# Side-chain swaps in a nanobody modeled against a response regulator receiver domain

The target is a response regulator receiver domain protein from Bacteriovorax sp. BSW11_IV: MRQGPALMKKIYFIERDRFLREFYEGFGKKYGVECYTDDSGIESTYIIKDMAPDVISLDVKTAIEVGLDEMMNVLNEEVISQIPVVLIQNPDEDLPEVLAKRAKKVLVRPLAIERLIDDLLE

The starting nanobody, numbered sequentially along its chain, is: QVQLQESGGGLVQAGGSLRLSCAVSGSISGISSIGWYRQAPGKQREFVASIVNGRHRVYRDSVKGRFTISRDNAKNTVYLQMNSLKPEDTAVYYCNAKRIFGIGSPGSDRYWGQGTQVTVSS

In silico complex, binder last:
């Protein structure tokens, strides 16, 4: 059970698919968390640092499409490297080793919506 | 809504310089960054540089030290100074504004200018 607003968790979703971003954006009202979405992440180092999310949810296809090297530069930045990353992937996607090593956890679609927030934050 | 108008593109020899301008008009409520992307023929549009939260400058690694992004608040204009230009910098350069979900009025995740051609001859 969450305490009041001082303990509200922040989830930063990096996801290129607009439909999925809109889906994640609805979590705030429903689950009492702050949800932010970003369609690329690669220019967002300072936004992520200022926001200090509790977890970054990273779509694997998005990371590859926007630029895997550029994504790793963001994720391994000195401050951001302390933030847990949870990868979201489709069942048949290959998982680049550099992402697997950086991530706390990998979730495979389809996701169980009732467990997603807990799976991201645990 | 924000509108973006680029200018300053052209033909230049390798080693030369150009300065691109992006005139910004309309509402910037919710806009987290303004900057530049580029697209060469047959390639995906790629990030070049941006000003984040009105103050932090972010660059693609391949342009660091050669390109400088800046802003003139009095003119509502963002500039990209491009020095030591190489043939691989040839592309259409697009000004881009990025919105963060939940901040300001609802709108598109990104706004684009029409683009300005930069051609670097060897």
């Amino acid at each position: 059970m969450r305490q009041g607003p001082a303990l509200m968790k922040k989830i930063y979703f990096i996801e290129r698919d607009r439909f999925l971003r809109e889906f994640y954006e609805g979590f705030g009202k429903k689950y009492g968390v702050e949800c932010y979405t970003d369609d690329s992440g690669i220019e967002s180092t300072y936004i992520i640092k200022d926001m200090a999310p509790d977890v970054i949810s990273l779509d694997v296809k998005t990371a590859i499409e926007v630029g895997l090297d550029e994504m790793m530069n963001v994720l391994n930045e000195e401050v951001i490297s302390q933030i847990p990353v949870v990868l979201i992937q489709n069942p048949d996607e290959d998982l680049p080793e550099v992402l697997a090593k950086r991530a706390k956890k990998v979730l495979v679609r389809p996701l169980a919506i009732e467990r997603l927030i807990d799976d991201l934050l645990e | 809504q924000v509108q973006l108008q680029e200018s300053g593109g052209g033909l230049v020899q390798a080693g030369g310089s150009l300065r691109l301008s992006c005139a910004v008009s309309g509402s910037i409520s919710g806009i987290s960054s303004i900057g530049w992307y580029r697209q060469a023929p047959g390639k995906q549009r790629e990030f070049v540089a941006s000003i984040v939260n009105g103050r932090h400058r972010v660059y693609r690694d391949s342009v660091k030290g050669r390109f400088t992004i800046s802003r003139d608040n009095a003119k509502n204009t963002v500039y990209l100074q491009m020095n030591s230009l190489k043939p691989e910098d040839t592309a259409v350069y697009y000004c881009n504004a990025k919105r963060i979900f939940g901040i300001g009025s609802p709108g598109s995740d990104r706004y684009w200018g029409q683009g300005t051609q930069v051609t670097v001859s060897s």

All structures are computed, and every statement about binding is a prediction drawn from a modeled interface rather than a measurement.

1. S50N+H56Y+D109Q is predicted to bind far worse than the starting design, which remains the parent. In the parent, binder Ser50 grazes target Glu43, His56 in CDR2 rests against target Tyr46, and Asp109 in CDR3 forms a salt bridge with target Arg21. Glutamine lacks the charge for that bridge, and the other swaps add bulk. The variant has no reliable pose, however, so the cause stays open.

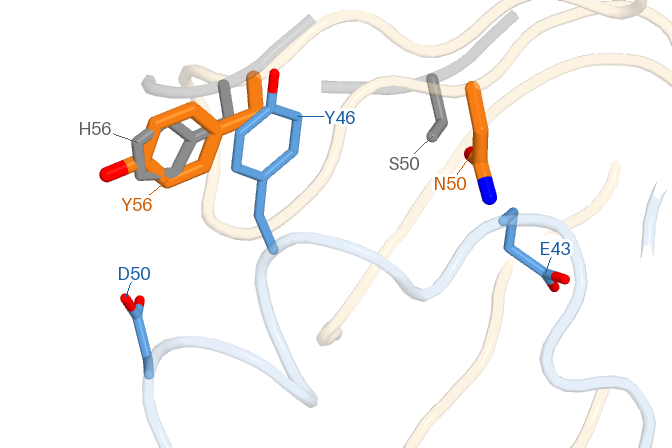
H56Y and S50N near target Glu43, Tyr46 and Asp50, with old side chains in gray, new ones in orange and target residues in blue. Throughout, dashed lines are the polar contacts of just the one model drawn; only those that persist from model to model count as bonds in the text.

2. H56W+K98N is predicted to impair binding severely and is dropped. The parent's Lys98, in CDR3, pairs with target Asp38 and Asp39 and lies against Glu43. A short, neutral asparagine seems ill suited to this acidic patch, although tryptophan might also crowd target Tyr46. Again, no dependable pose emerges to tell these possibilities apart.

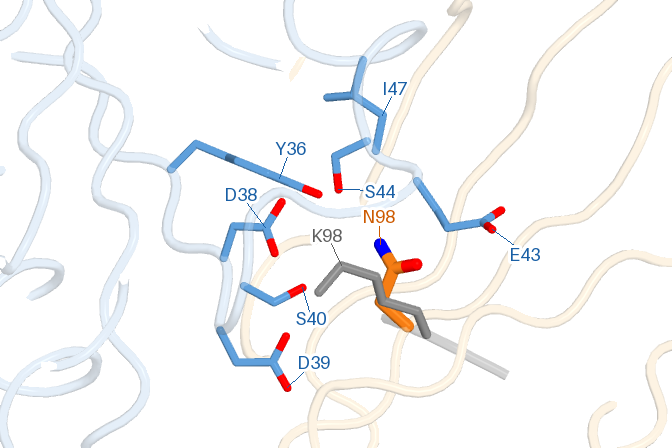
K98N with target Asp38, Asp39, Glu43 and their neighbors.

3. F101P+G102S+D109E is predicted to improve binding and becomes the parent. The pose shifts: whereas binder Phe101 lay against target Glu25, Pro101 meets the rings of Tyr12 and Tyr36, plausibly better partners for a nonpolar residue. Ser102 brushes Tyr36, and binder Pro106 gains a backbone hydrogen bond with target Thr37. Glu109 gives up both the bridge to target Arg21 and an unfavorable closeness to Glu25. Some CDR2 packing is lost, and no single swap can take credit for the net gain.

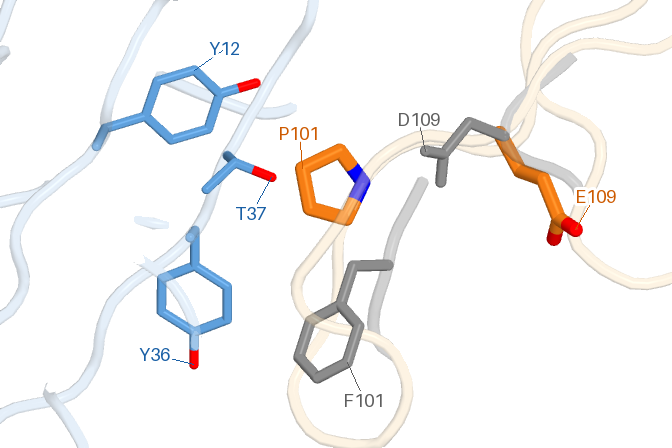
F101P and D109E with target Tyr12, Tyr36 and Thr37, the old binder laid onto the new pose.

4. N53R+I100D is predicted to bind much worse, so the parent stands. Ile100 in CDR3 had made a hydrophobic contact with target Ile47. The variant adopts a different pose, in which Asp100 pairs with target Arg21 but sits near the like charge of Asp39. In CDR2, Arg53 reaches the backbone of target Thr37, where Asn53 had no lasting partner. These polar contacts apparently do not compensate for the lost arrangement.

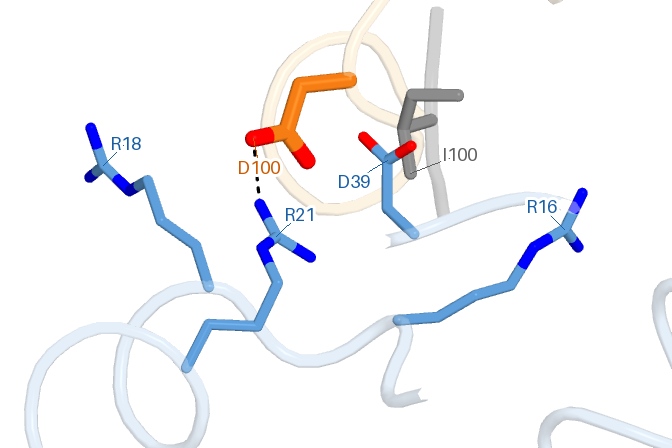
I100D with target Arg16, Arg18, Arg21 and Asp39, the old binder laid onto the new pose.

5. For I34L+I100D, the predicted result is a large loss of binding, and the parent is kept. Binder position 34, in CDR1, stays clear of the target with either side chain. The pose changes again, with Asp100 beside target Arg21 and Asp39. The swap shared with the previous variant is the likely culprit, suggesting that this parent relies on Ile100 touching target Ile47.

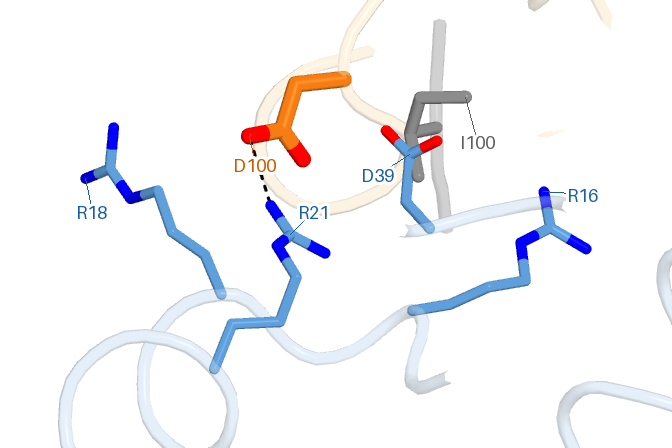
I100D near target Arg21 and Asp39, with Arg16 and Arg18 also drawn and the old binder laid onto the new pose.

6. G107H+R110E is predicted to impair binding and is set aside. In CDR3, His107 lies against target Glu25, which glycine only skimmed. Arg110 had bridged target Asp39 and Glu43 and hydrogen-bonded to Ser40. Glu110 finds target Arg21 instead but puts negative charge near Asp39, while binder Lys98 loses its bridge to Asp38. Reversing a charge at this acidic loop probably accounts for the decline.

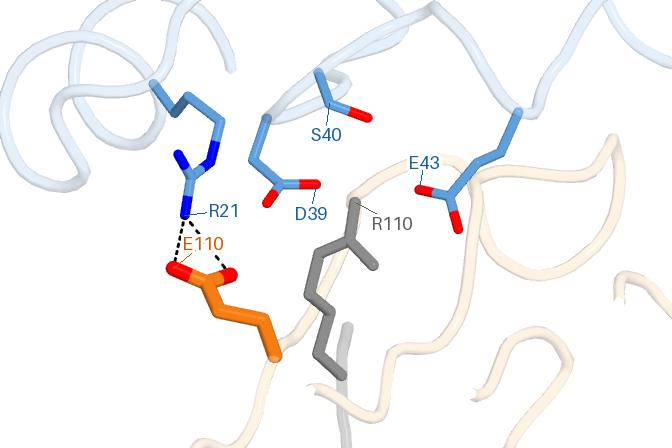
R110E with target Arg21, Asp39, Ser40 and Glu43.

7. N53R+P106A is predicted to bind better, and both swaps pass into the parent. This time Arg53 lies along target Tyr46 and Ile47 and ends in a salt bridge with Asp50, using both its hydrocarbon stem and its charged tip. Ala106 leaves proline's site at target Tyr36 and Thr37 for Arg21, Glu22 and Glu25. Either swap may contribute. Target Ile47 also changes partners, releasing binder Ile100 and meeting Ser32 and Pro101.

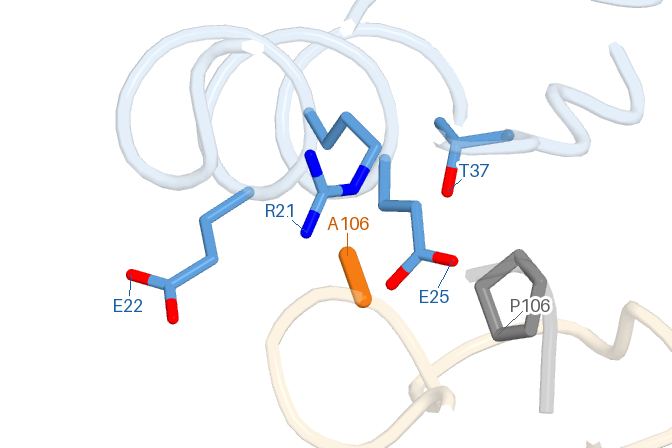
P106A with target Arg21, Glu22, Glu25 and Thr37, the old binder laid onto the new pose.

8. With V58M+E109R, predicted binding is far worse, and neither swap is retained. In CDR2, Met58 extends onto target Glu43 and Tyr46, where valine only grazed Ile42. Binder Glu109, which in this parent pairs with target Arg21, becomes an arginine with no stable contact. Losing that charge pair may outweigh the methionine's added packing.

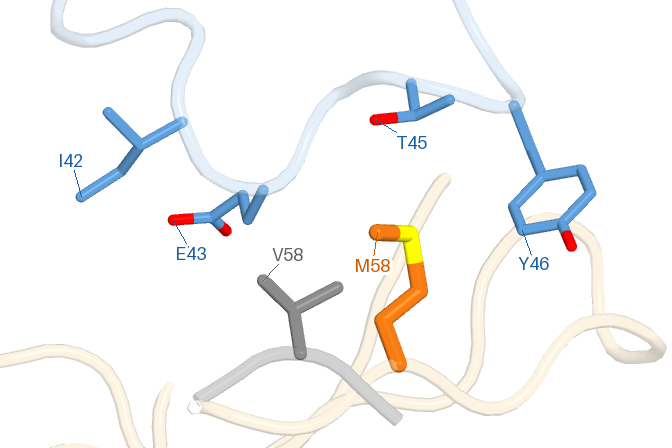
V58M with target Ile42, Glu43, Thr45 and Tyr46.

9. S32R+E109S is predicted to impair binding greatly, leaving the parent in place. Arg32 in CDR1 keeps serine's contact with target Ile47 and adds a bridge to Asp50. Ser109 hydrogen-bonds to target Glu25 instead of pairing with Arg21. The pose shifts, and binder Pro101 leaves target Tyr12. Like the previous variant, this one hints that an acid is useful at position 109, though neither isolates it.

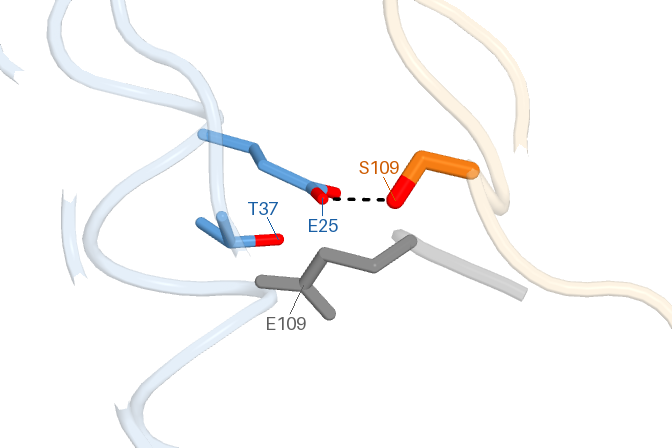
E109S with target Glu25 and Thr37, the old binder laid onto the new pose.

10. P101F+R110N is predicted to bind far worse and is discarded. In a shifted pose, binder Phe101 covers target Tyr36, Ile47 and Met51 but loses proline's contact with Tyr12. Asn110 scarcely reaches target Asp39, forfeiting both of arginine's salt bridges, and binder Lys98 again lets go of Asp38. Broader hydrophobic contact seems a poor exchange for that charge network.

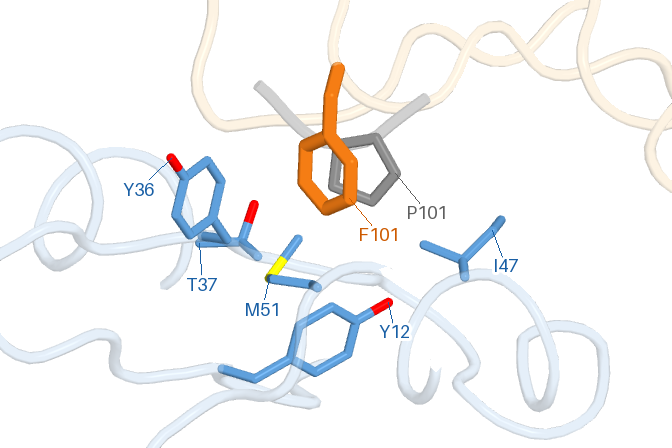
P101F with target Tyr12, Tyr36, Thr37, Ile47 and Met51.

11. P101R+S102R is predicted to impair binding, so the parent continues. Binder Arg101 abandons target Tyr12 and Ile47 for a salt bridge with Glu25, while Arg102 packs and hydrogen-bonds with Tyr36, which serine only brushed. The backbone of binder Gly104 and Ser105 loses its hydrogen bonds to Glu25. The arginines find partners, but apparently at the expense of the surrounding loop's fit.

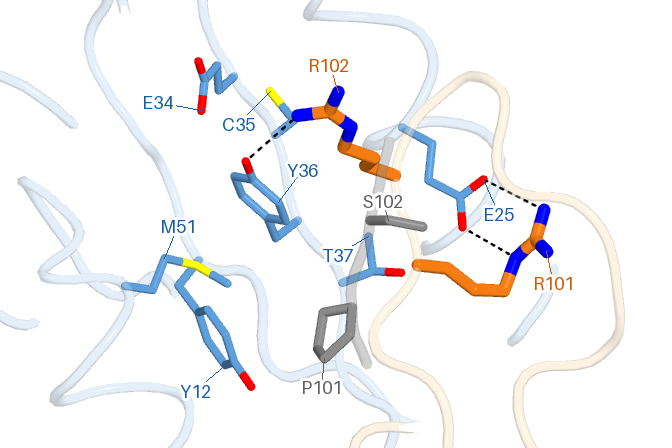
P101R and S102R with target Tyr12, Glu25, Tyr36, Thr37 and nearby residues.

12. P101I+S102D+I103L is predicted to bind much worse and goes no further. Binder Ile101 keeps target Tyr12 and gains Tyr36 but leaves Ile47. Neither Asp102 nor Leu103 holds on to the target, although Ile103 had rested on Tyr36. Since the swaps at 101 and 103 both remain nonpolar, shape may matter as much as hydrophobicity here, though the added negative charge could also contribute.

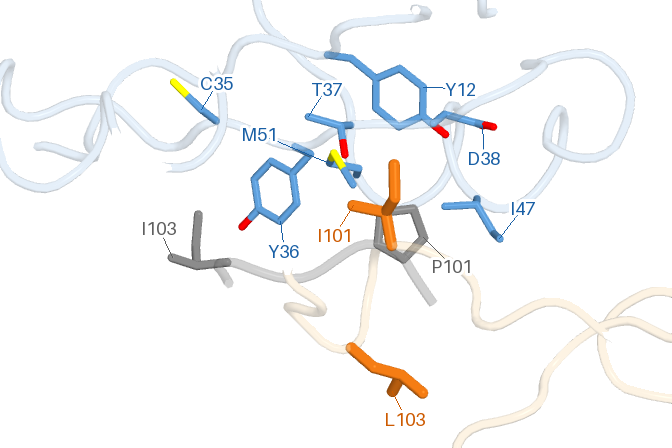
P101I and I103L with target Tyr12, Tyr36, Ile47 and surrounding residues.

13. S32W+P101W+S102W is predicted to impair binding sharply, and the parent is unchanged. Binder Trp32 touches target Ile47 as serine did, and Trp102 spreads over Tyr36 and Ile47, but Trp101 loses proline's contacts and finds no replacement. The pose shifts, and target Glu43 loses its hydrogen bond from framework Tyr37 and its packing with binder Lys98. Three large rings may be more than this surface accommodates.

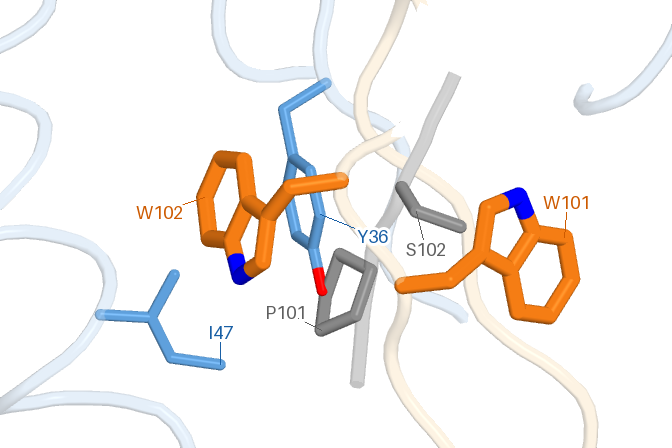
P101W and S102W with target Tyr36 and Ile47, the old binder laid onto the new pose.

14. S32G+I100D is predicted to bind far better and becomes the parent. Binder Gly32 gives up serine's contact with target Ile47, which Asp100 only grazes. Unlike in variants 4 and 5, the isoleucine being replaced has no stable target contact, which may explain why its loss is now tolerated. The gains lie in the framework: Tyr37 packs against target Glu43, Arg60 bridges Glu70, and Asp61 moves from the like charges of Asp69 and Glu70 to a hydrogen bond with Asn73. The swapped residues' own contacts do not explain the improvement.

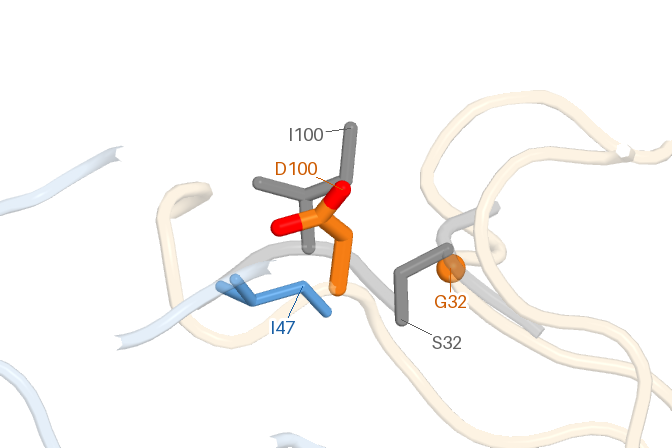
S32G and I100D with target Ile47.

15. H56V+R99H is predicted to bind worse and is not adopted. Binder Val56 preserves histidine's contact with target Tyr46. In CDR3, Arg99 had hydrogen-bonded to target Thr37, including its backbone, despite lying near the like charge of Arg21. The shorter His99 makes no lasting contact, and binder Ser105 loses its hydrogen bond to target Glu25. These missing bonds are the likelier cause.

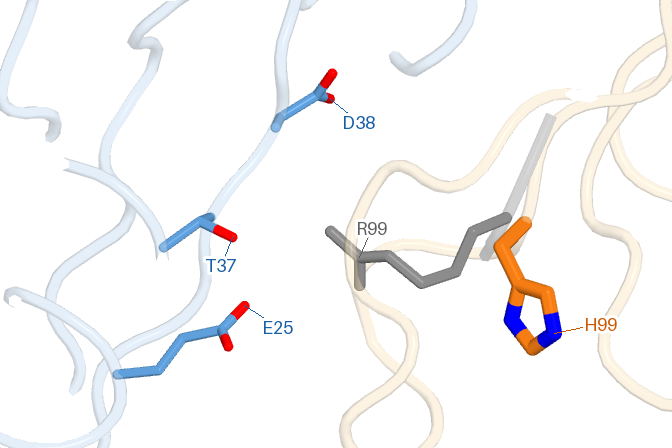
R99H with target Glu25, Thr37 and Asp38.

The best design is variant 14, which carries S32G+N53R+I100D+F101P+G102S+P106A+D109E and is predicted to bind far better than the start, with a confidently modeled interface: QVQLQESGGGLVQAGGSLRLSCAVSGSISGIGSIGWYRQAPGKQREFVASIVRGRHRVYRDSVKGRFTISRDNAKNTVYLQMNSLKPEDTAVYYCNAKRDPSIGSAGSERYWGQGTQVTVSS

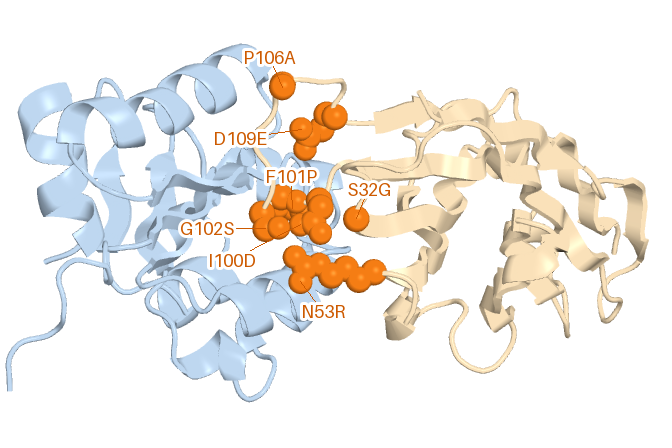
The whole final complex, with the target in pale blue, the binder in pale orange and the side chains that differ from the start as orange spheres.

The predictions favor long, positive side chains facing this target's acids: binder Lys98 and Arg110 at Asp38, Asp39 and Glu43, Arg53 at Asp50, and Arg60 at Glu70. Hydrogen bonds from binder Tyr37, Asp61, Arg99 and Ser105 engage target Glu43, Asn73, Thr37 and Glu25, respectively. Packing comes from binder Phe47, Val52, His56 and Val58 against target Ile42, Glu43, Tyr46 and Ile47, and from a compact Pro101 against Tyr12 and Ile47. An acid at binder position 109, near target Arg21, is tentatively preferred.

The models disfavor variants that remove the positive charge at binder positions 98, 99 or 110, or that put larger residues in place of Pro101, though each of these swaps came with others. Aspartate at position 100 is favored only in the later setting, alongside Gly32 and with other residues covering target Ile47. A new salt bridge or a larger ring is not enough to improve predicted binding when established contacts are lost in the exchange.